# Mutating a minibinder against a DUF3168 protein

The target is a DUF3168 domain-containing protein from the Rhizobium/Agrobacterium group.

Target sequence: MTAGKMIAGEVQKAIYDAMIAANCCDGRIYDGVPPDAVFPYHTIGDEQVSDDGGSCGNMWIVHCDIHSWSRPDSGSKAEVKAARSAAFEAVSAITDISGFQFDGVSLETARTLSDPDGITQHDVMTIKFLINSL

Starting minibinder: PTEVRIWPEGDFYVIEINKPDGRYGELEFNKTFTIEEIKYVFALLISDVGLTPEGIKFSLEGKEQKALEETKELFLEVLNQ

All structures and binding changes here come from a computational model that scores predicted interfaces, and none is measured.

## The binder's first helix, third strand and loops

The first trial, Val41Ala/Gly50Asn, scores above the starting sequence and becomes the working design. Position 41, in the binder's first helix, only grazes the target's Thr109 as either valine or alanine, and loop position 50 has no lasting contact before or after. The contacts don't explain the gain, and neither mutation can be credited alone.

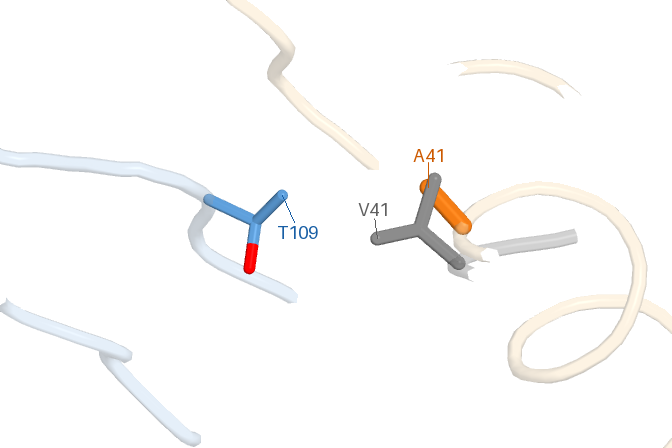
Val41Ala beside the target's Thr109, with the old side chain in gray, the new one in orange and target residues in blue. Each close-up shows one of several predicted models, with close polar atoms joined by dashes; the description keeps to bonds found in a majority of the models.

Asp21Leu/Phe29Ala ranks far worse than the working design. The binder's loop residue Asp21 only brushes the target's Pro116, and Phe29, on the third strand, is similarly distant from the target's Glu108. Even so, the variant cannot be placed reliably on the target. One or both residues may support the binder's own shape.

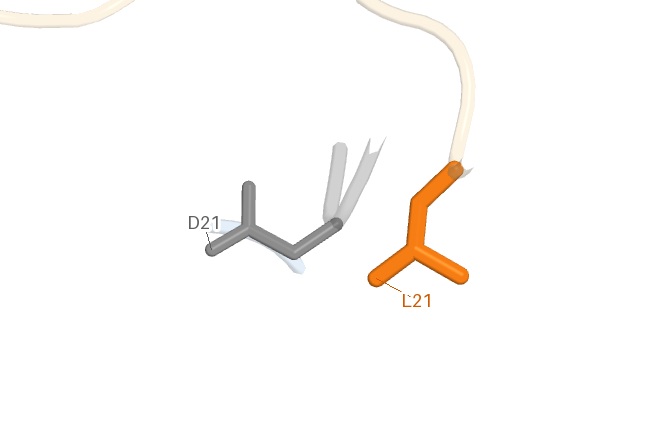
Asp21Leu, with the variant laid onto the earlier design's pose and no target residue near enough to draw.

Asn30Gly/Phe33Lys is predicted to be neutral and is not kept. Glycine gives up strand residue Asn30's faint contact with the target's Glu108. In the following loop, Phe33 rests against the target's Glu108 and Thr109, whereas lysine only skims Leu107 and Glu108. The ring's contacts seem dispensable, unless the two mutations offset each other.

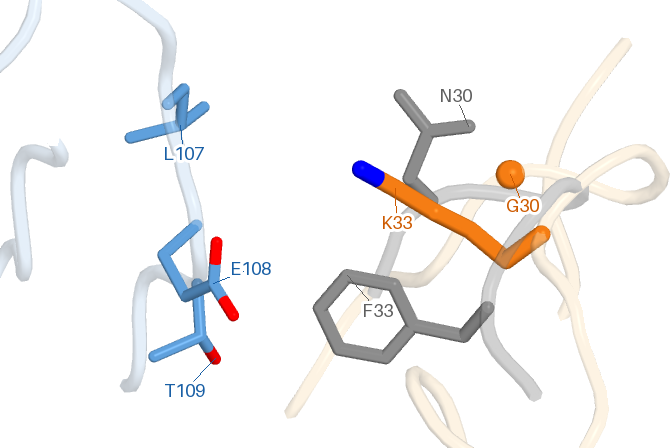
Asn30Gly/Phe33Lys with the target's Leu107, Glu108 and Thr109.

Glu28Met is computed to be favorable and joins the working design. On the binder's third strand, glutamate forms a salt bridge with the target's Arg84. Methionine trades this for packing against the target's Leu107 and Ala110, while keeping the backbone hydrogen bond to Ala110. Covering that nonpolar patch is probably worth more than a charge pair that must compete with water.

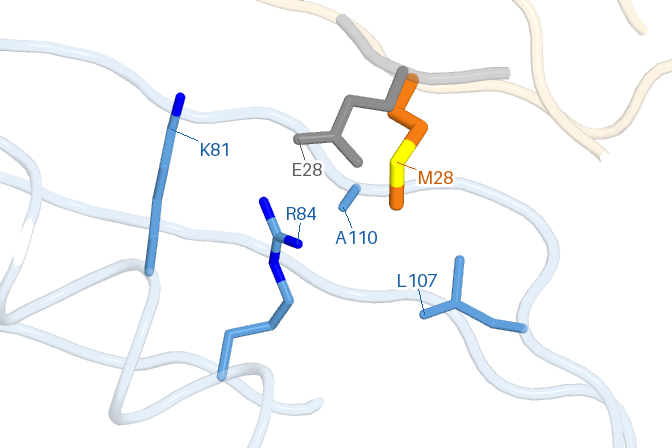
Glu28Met among the target's Lys81, Arg84, Leu107 and Ala110.

Met28Glu/Phe29Leu scores below the working design. The restored glutamate pairs with the target's Lys81 and Arg84, but position 28 loses its nonpolar packing and backbone hydrogen bond, and Leu29 makes no consistent contact. The binder also shifts: its Tyr40 meets the target's Glu108, while its Phe12, Tyr24 and Leu27 leave the target's Leu107, Thr112 and Thr109, respectively. The salt bridges apparently fail to cover these losses.

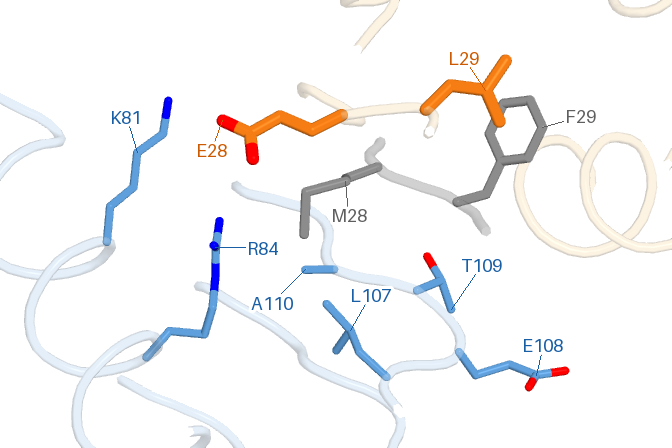
Met28Glu/Phe29Leu with the target's Lys81, Arg84 and Leu107 through Ala110.

Phe29Asn is predicted to be strongly deleterious. The phenylalanine has only glancing contact with the target's Glu108 and Thr109, yet replacing it leaves the binder without a dependable docking position. A plausible reading is that the ring braces the third strand within the binder, which a small polar side chain cannot do.

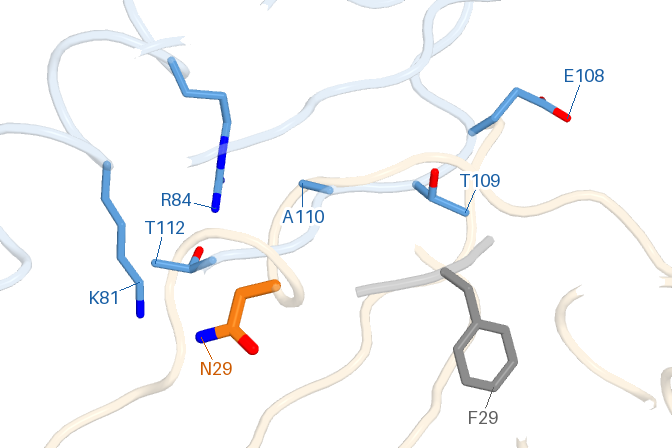
Phe29Asn overlaid on the earlier design's pose, with target residues including Glu108, Thr109 and Ala110.

## The helix facing the target's Arg111 and Leu113

Asp48Leu ranks about level with the working design, so aspartate stays. From the binder's first helix, Asp48 forms a salt bridge with the target's Arg111 and leans on Leu113. Leucine keeps only the Leu113 contact, and the binder's Leu27 also parts from Arg111. A better nonpolar match with Leu113 may balance those losses.

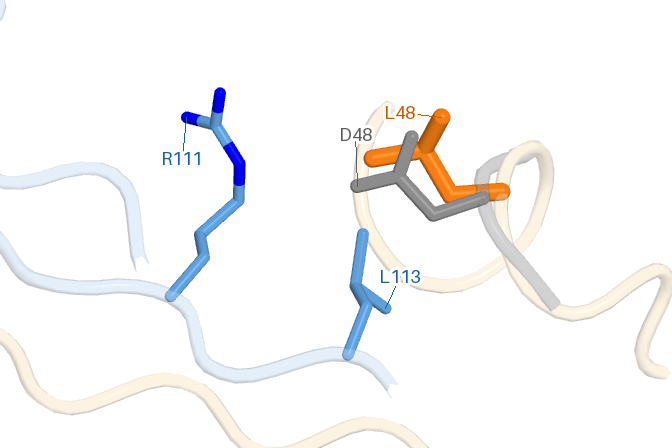
Asp48Leu next to the target's Arg111 and Leu113.

Asp48Trp is computed to be unfavorable. Like leucine, tryptophan keeps the target's Leu113 and gives up the salt bridge, so charge alone is an unlikely cause. Here the binder's Leu27 loses the target's Thr109, and its Leu44 loses Arg111. The bulky double ring may be disturbing the packing nearby.

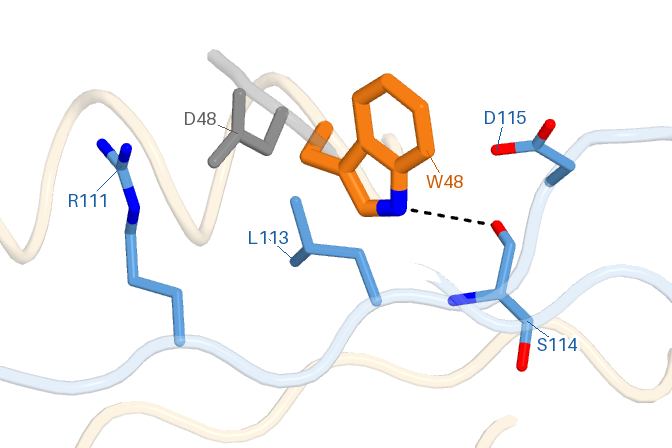
Asp48Trp with the target's Arg111, Leu113, Ser114 and Asp115.

## The strands and loop along the target's Leu107 to Ser114

Glu26Asp/Phe29Tyr scores far below the working design. On the third strand, Glu26 normally forms a salt bridge with the target's Lys81 and a backbone hydrogen bond with Thr112, but the variant yields no trustworthy complex. Aspartate shortens the charge's reach, and tyrosine adds a polar hydroxyl to the ring at position 29. Either could be responsible.

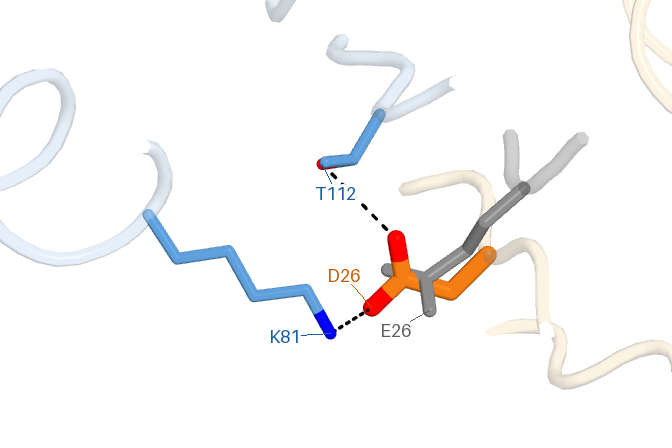
Glu26Asp laid onto the earlier design's pose, near the target's Lys81 and Thr112.

On its own, Phe29Leu ranks far worse. The light contacts with the target's Glu108 and Thr109 disappear, the binder's Met28 comes off the target's Leu107, and the binder's Glu37 ends up near the like-charged Glu108. The smaller side chain may let its surroundings settle differently. The penalty exceeds that of Met28Glu/Phe29Leu, suggesting that these effects do not simply add.

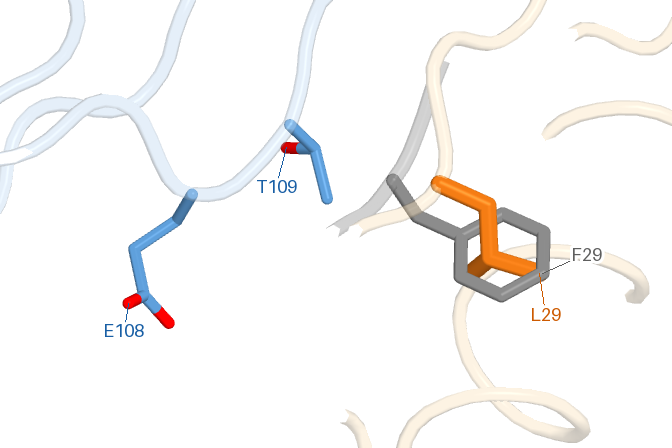
Phe29Leu opposite the target's Glu108 and Thr109.

Phe12Trp, on the binder's second strand, is predicted to be deleterious. Tryptophan keeps phenylalanine's contact with the target's Leu107 and extends to Glu108, but the binder's Met28 no longer reaches Leu107. The larger ring may crowd a patch that phenylalanine and methionine can share.

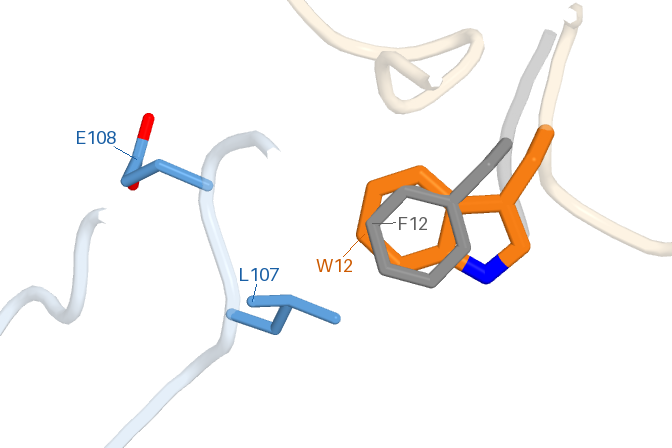
Phe12Trp against the target's Leu107 and Glu108.

Arg23Asp/Glu26Ala is computed to be highly unfavorable, leaving the binder's placement uncertain. Both positions lie on the third strand. Alanine cannot form Glu26's salt bridge with the target's Lys81, and aspartate reverses the charge where Arg23 just reaches the target's Ser114 and Pro116. The salt bridge is a reasonable suspect, though this pair does not isolate it.

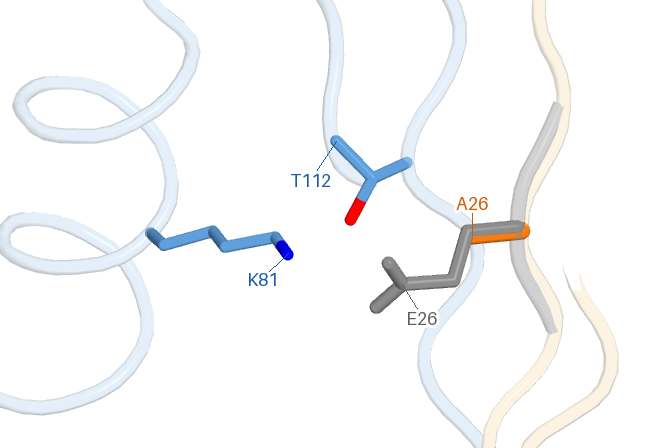
Glu26Ala superimposed on the earlier design's pose, with the target's Lys81 and Thr112.

Phe33Leu scores far above the working design and is carried forward. This loop residue stays against the target's Glu108 while letting go of Thr109, and the binder's Asn30 now nestles against Glu108 too. A compact nonpolar side chain may let the end of the strand sit more snugly. The earlier lysine made only faint contacts here, in a variant that also lacked Asn30.

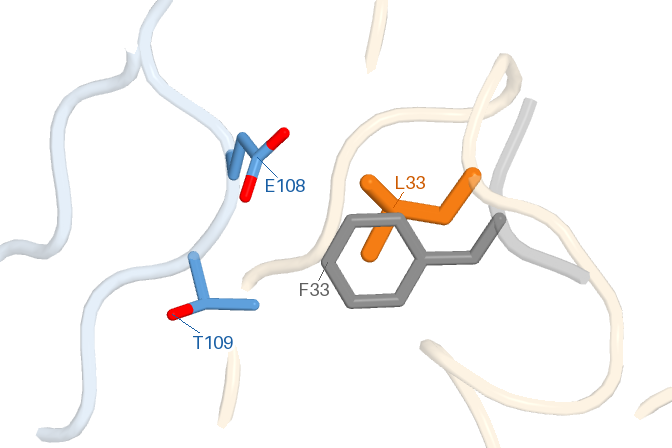
Phe33Leu beside the target's Glu108 and Thr109.

With Leu33 in place, Phe29Met is predicted to be neutral and is not adopted. Methionine brushes the target's Glu108 and Thr109 much as the ring does, although the binder's Met28 loses the target's Leu107. A flexible hydrophobic side chain seems an adequate substitute in this setting.

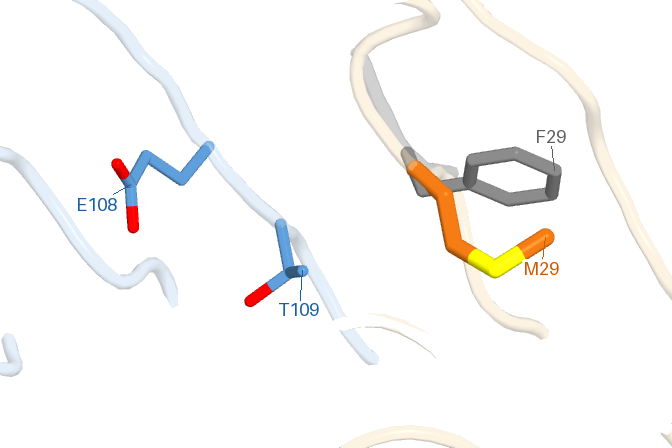
Phe29Met near the target's Glu108 and Thr109.

Phe29Leu, now also tried alongside Leu33, ranks about the same as the working design, which keeps Phe29. This time leucine retains the light contacts with the target's Glu108 and Thr109. The binder's Met28 again leaves the target's Leu107, so that loss alone is unlikely to explain the earlier steep drop. What position 29 tolerates appears to depend on position 33.

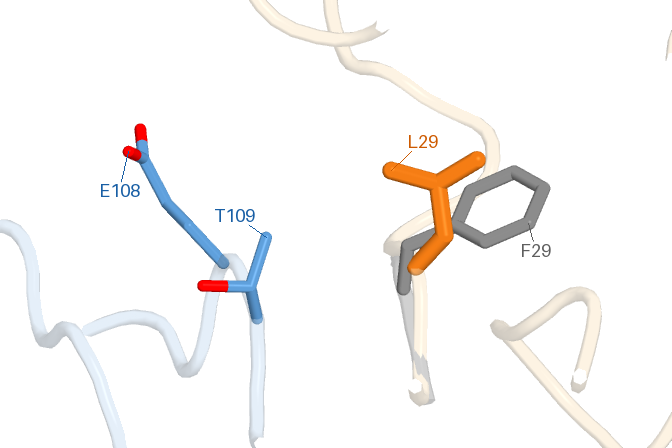
Phe29Leu with the target's Glu108 and Thr109.

## The helix near the target's Leu113 and Ser114

Asp48Tyr scores on a par with the working design and is not kept. Tyrosine gives up the salt bridge to the target's Arg111, stays against Leu113 and adds a hydrogen bond to the backbone of Ser114. The exchange appears roughly even, so an aromatic ring is not in itself a problem here.

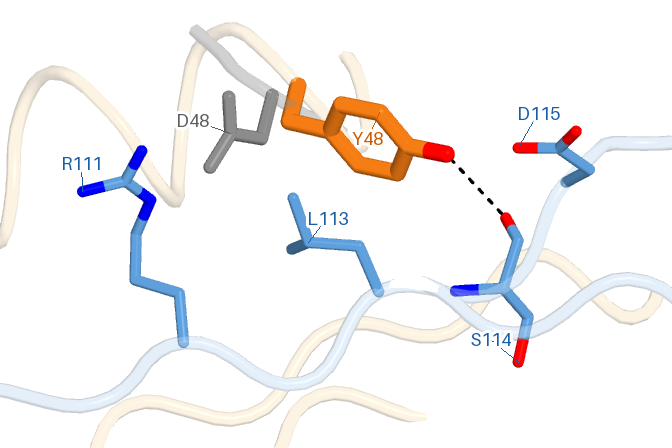
Asp48Tyr among the target's Arg111, Leu113, Ser114 and Asp115.

## The interface as a whole

The best design carries Glu28Met/Phe33Leu/Val41Ala/Gly50Asn. It ranks far better than the start, and its interface is predicted with confidence.

Final sequence: PTEVRIWPEGDFYVIEINKPDGRYGELMFNKTLTIEEIKYAFALLISDVNLTPEGIKFSLEGKEQKALEETKELFLEVLNQ

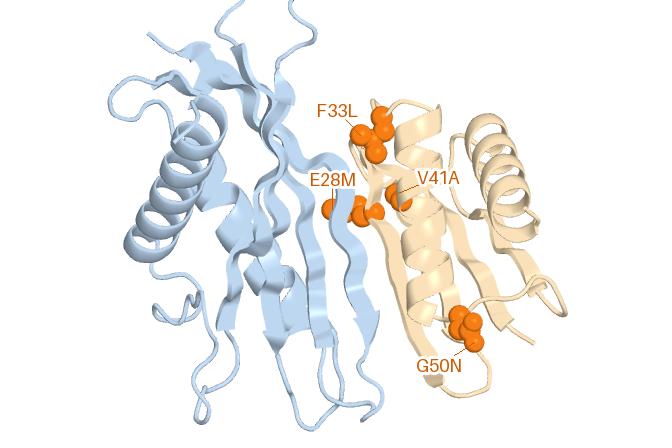
The final complex, with the target in pale blue, the binder in pale orange and side chains that differ from the start as orange spheres.

The predictions favor a binder that pairs a strand with the target's own. The binder's Tyr24, Glu26, Met28 and Asn30 make backbone hydrogen bonds to the target's Ser114, Thr112, Ala110 and Glu108, respectively. Their side chains add to this: the Tyr24 ring lies against the target's Lys77, and the acidic Glu26 pairs with Lys81. Nonpolar packing fills out the site, with Phe12 and Met28 sharing the target's Leu107, and Leu27 and Leu44 lying along its Arg111.

The clearest preferences are methionine over glutamate at binder position 28 and leucine over phenylalanine at 33, while Ala41 and Asn50 are supported only as a pair. Position 48, beside the target's Leu113, accepts aspartate, leucine or tyrosine. Position 29 is safest as phenylalanine despite its slight contact with the target, though methionine and leucine are tolerated alongside Leu33.

The predictions argue against tryptophan at 12 or 48 and against a small polar residue at 29. They also suggest caution about shortening Glu26, although that evidence comes only from paired mutations.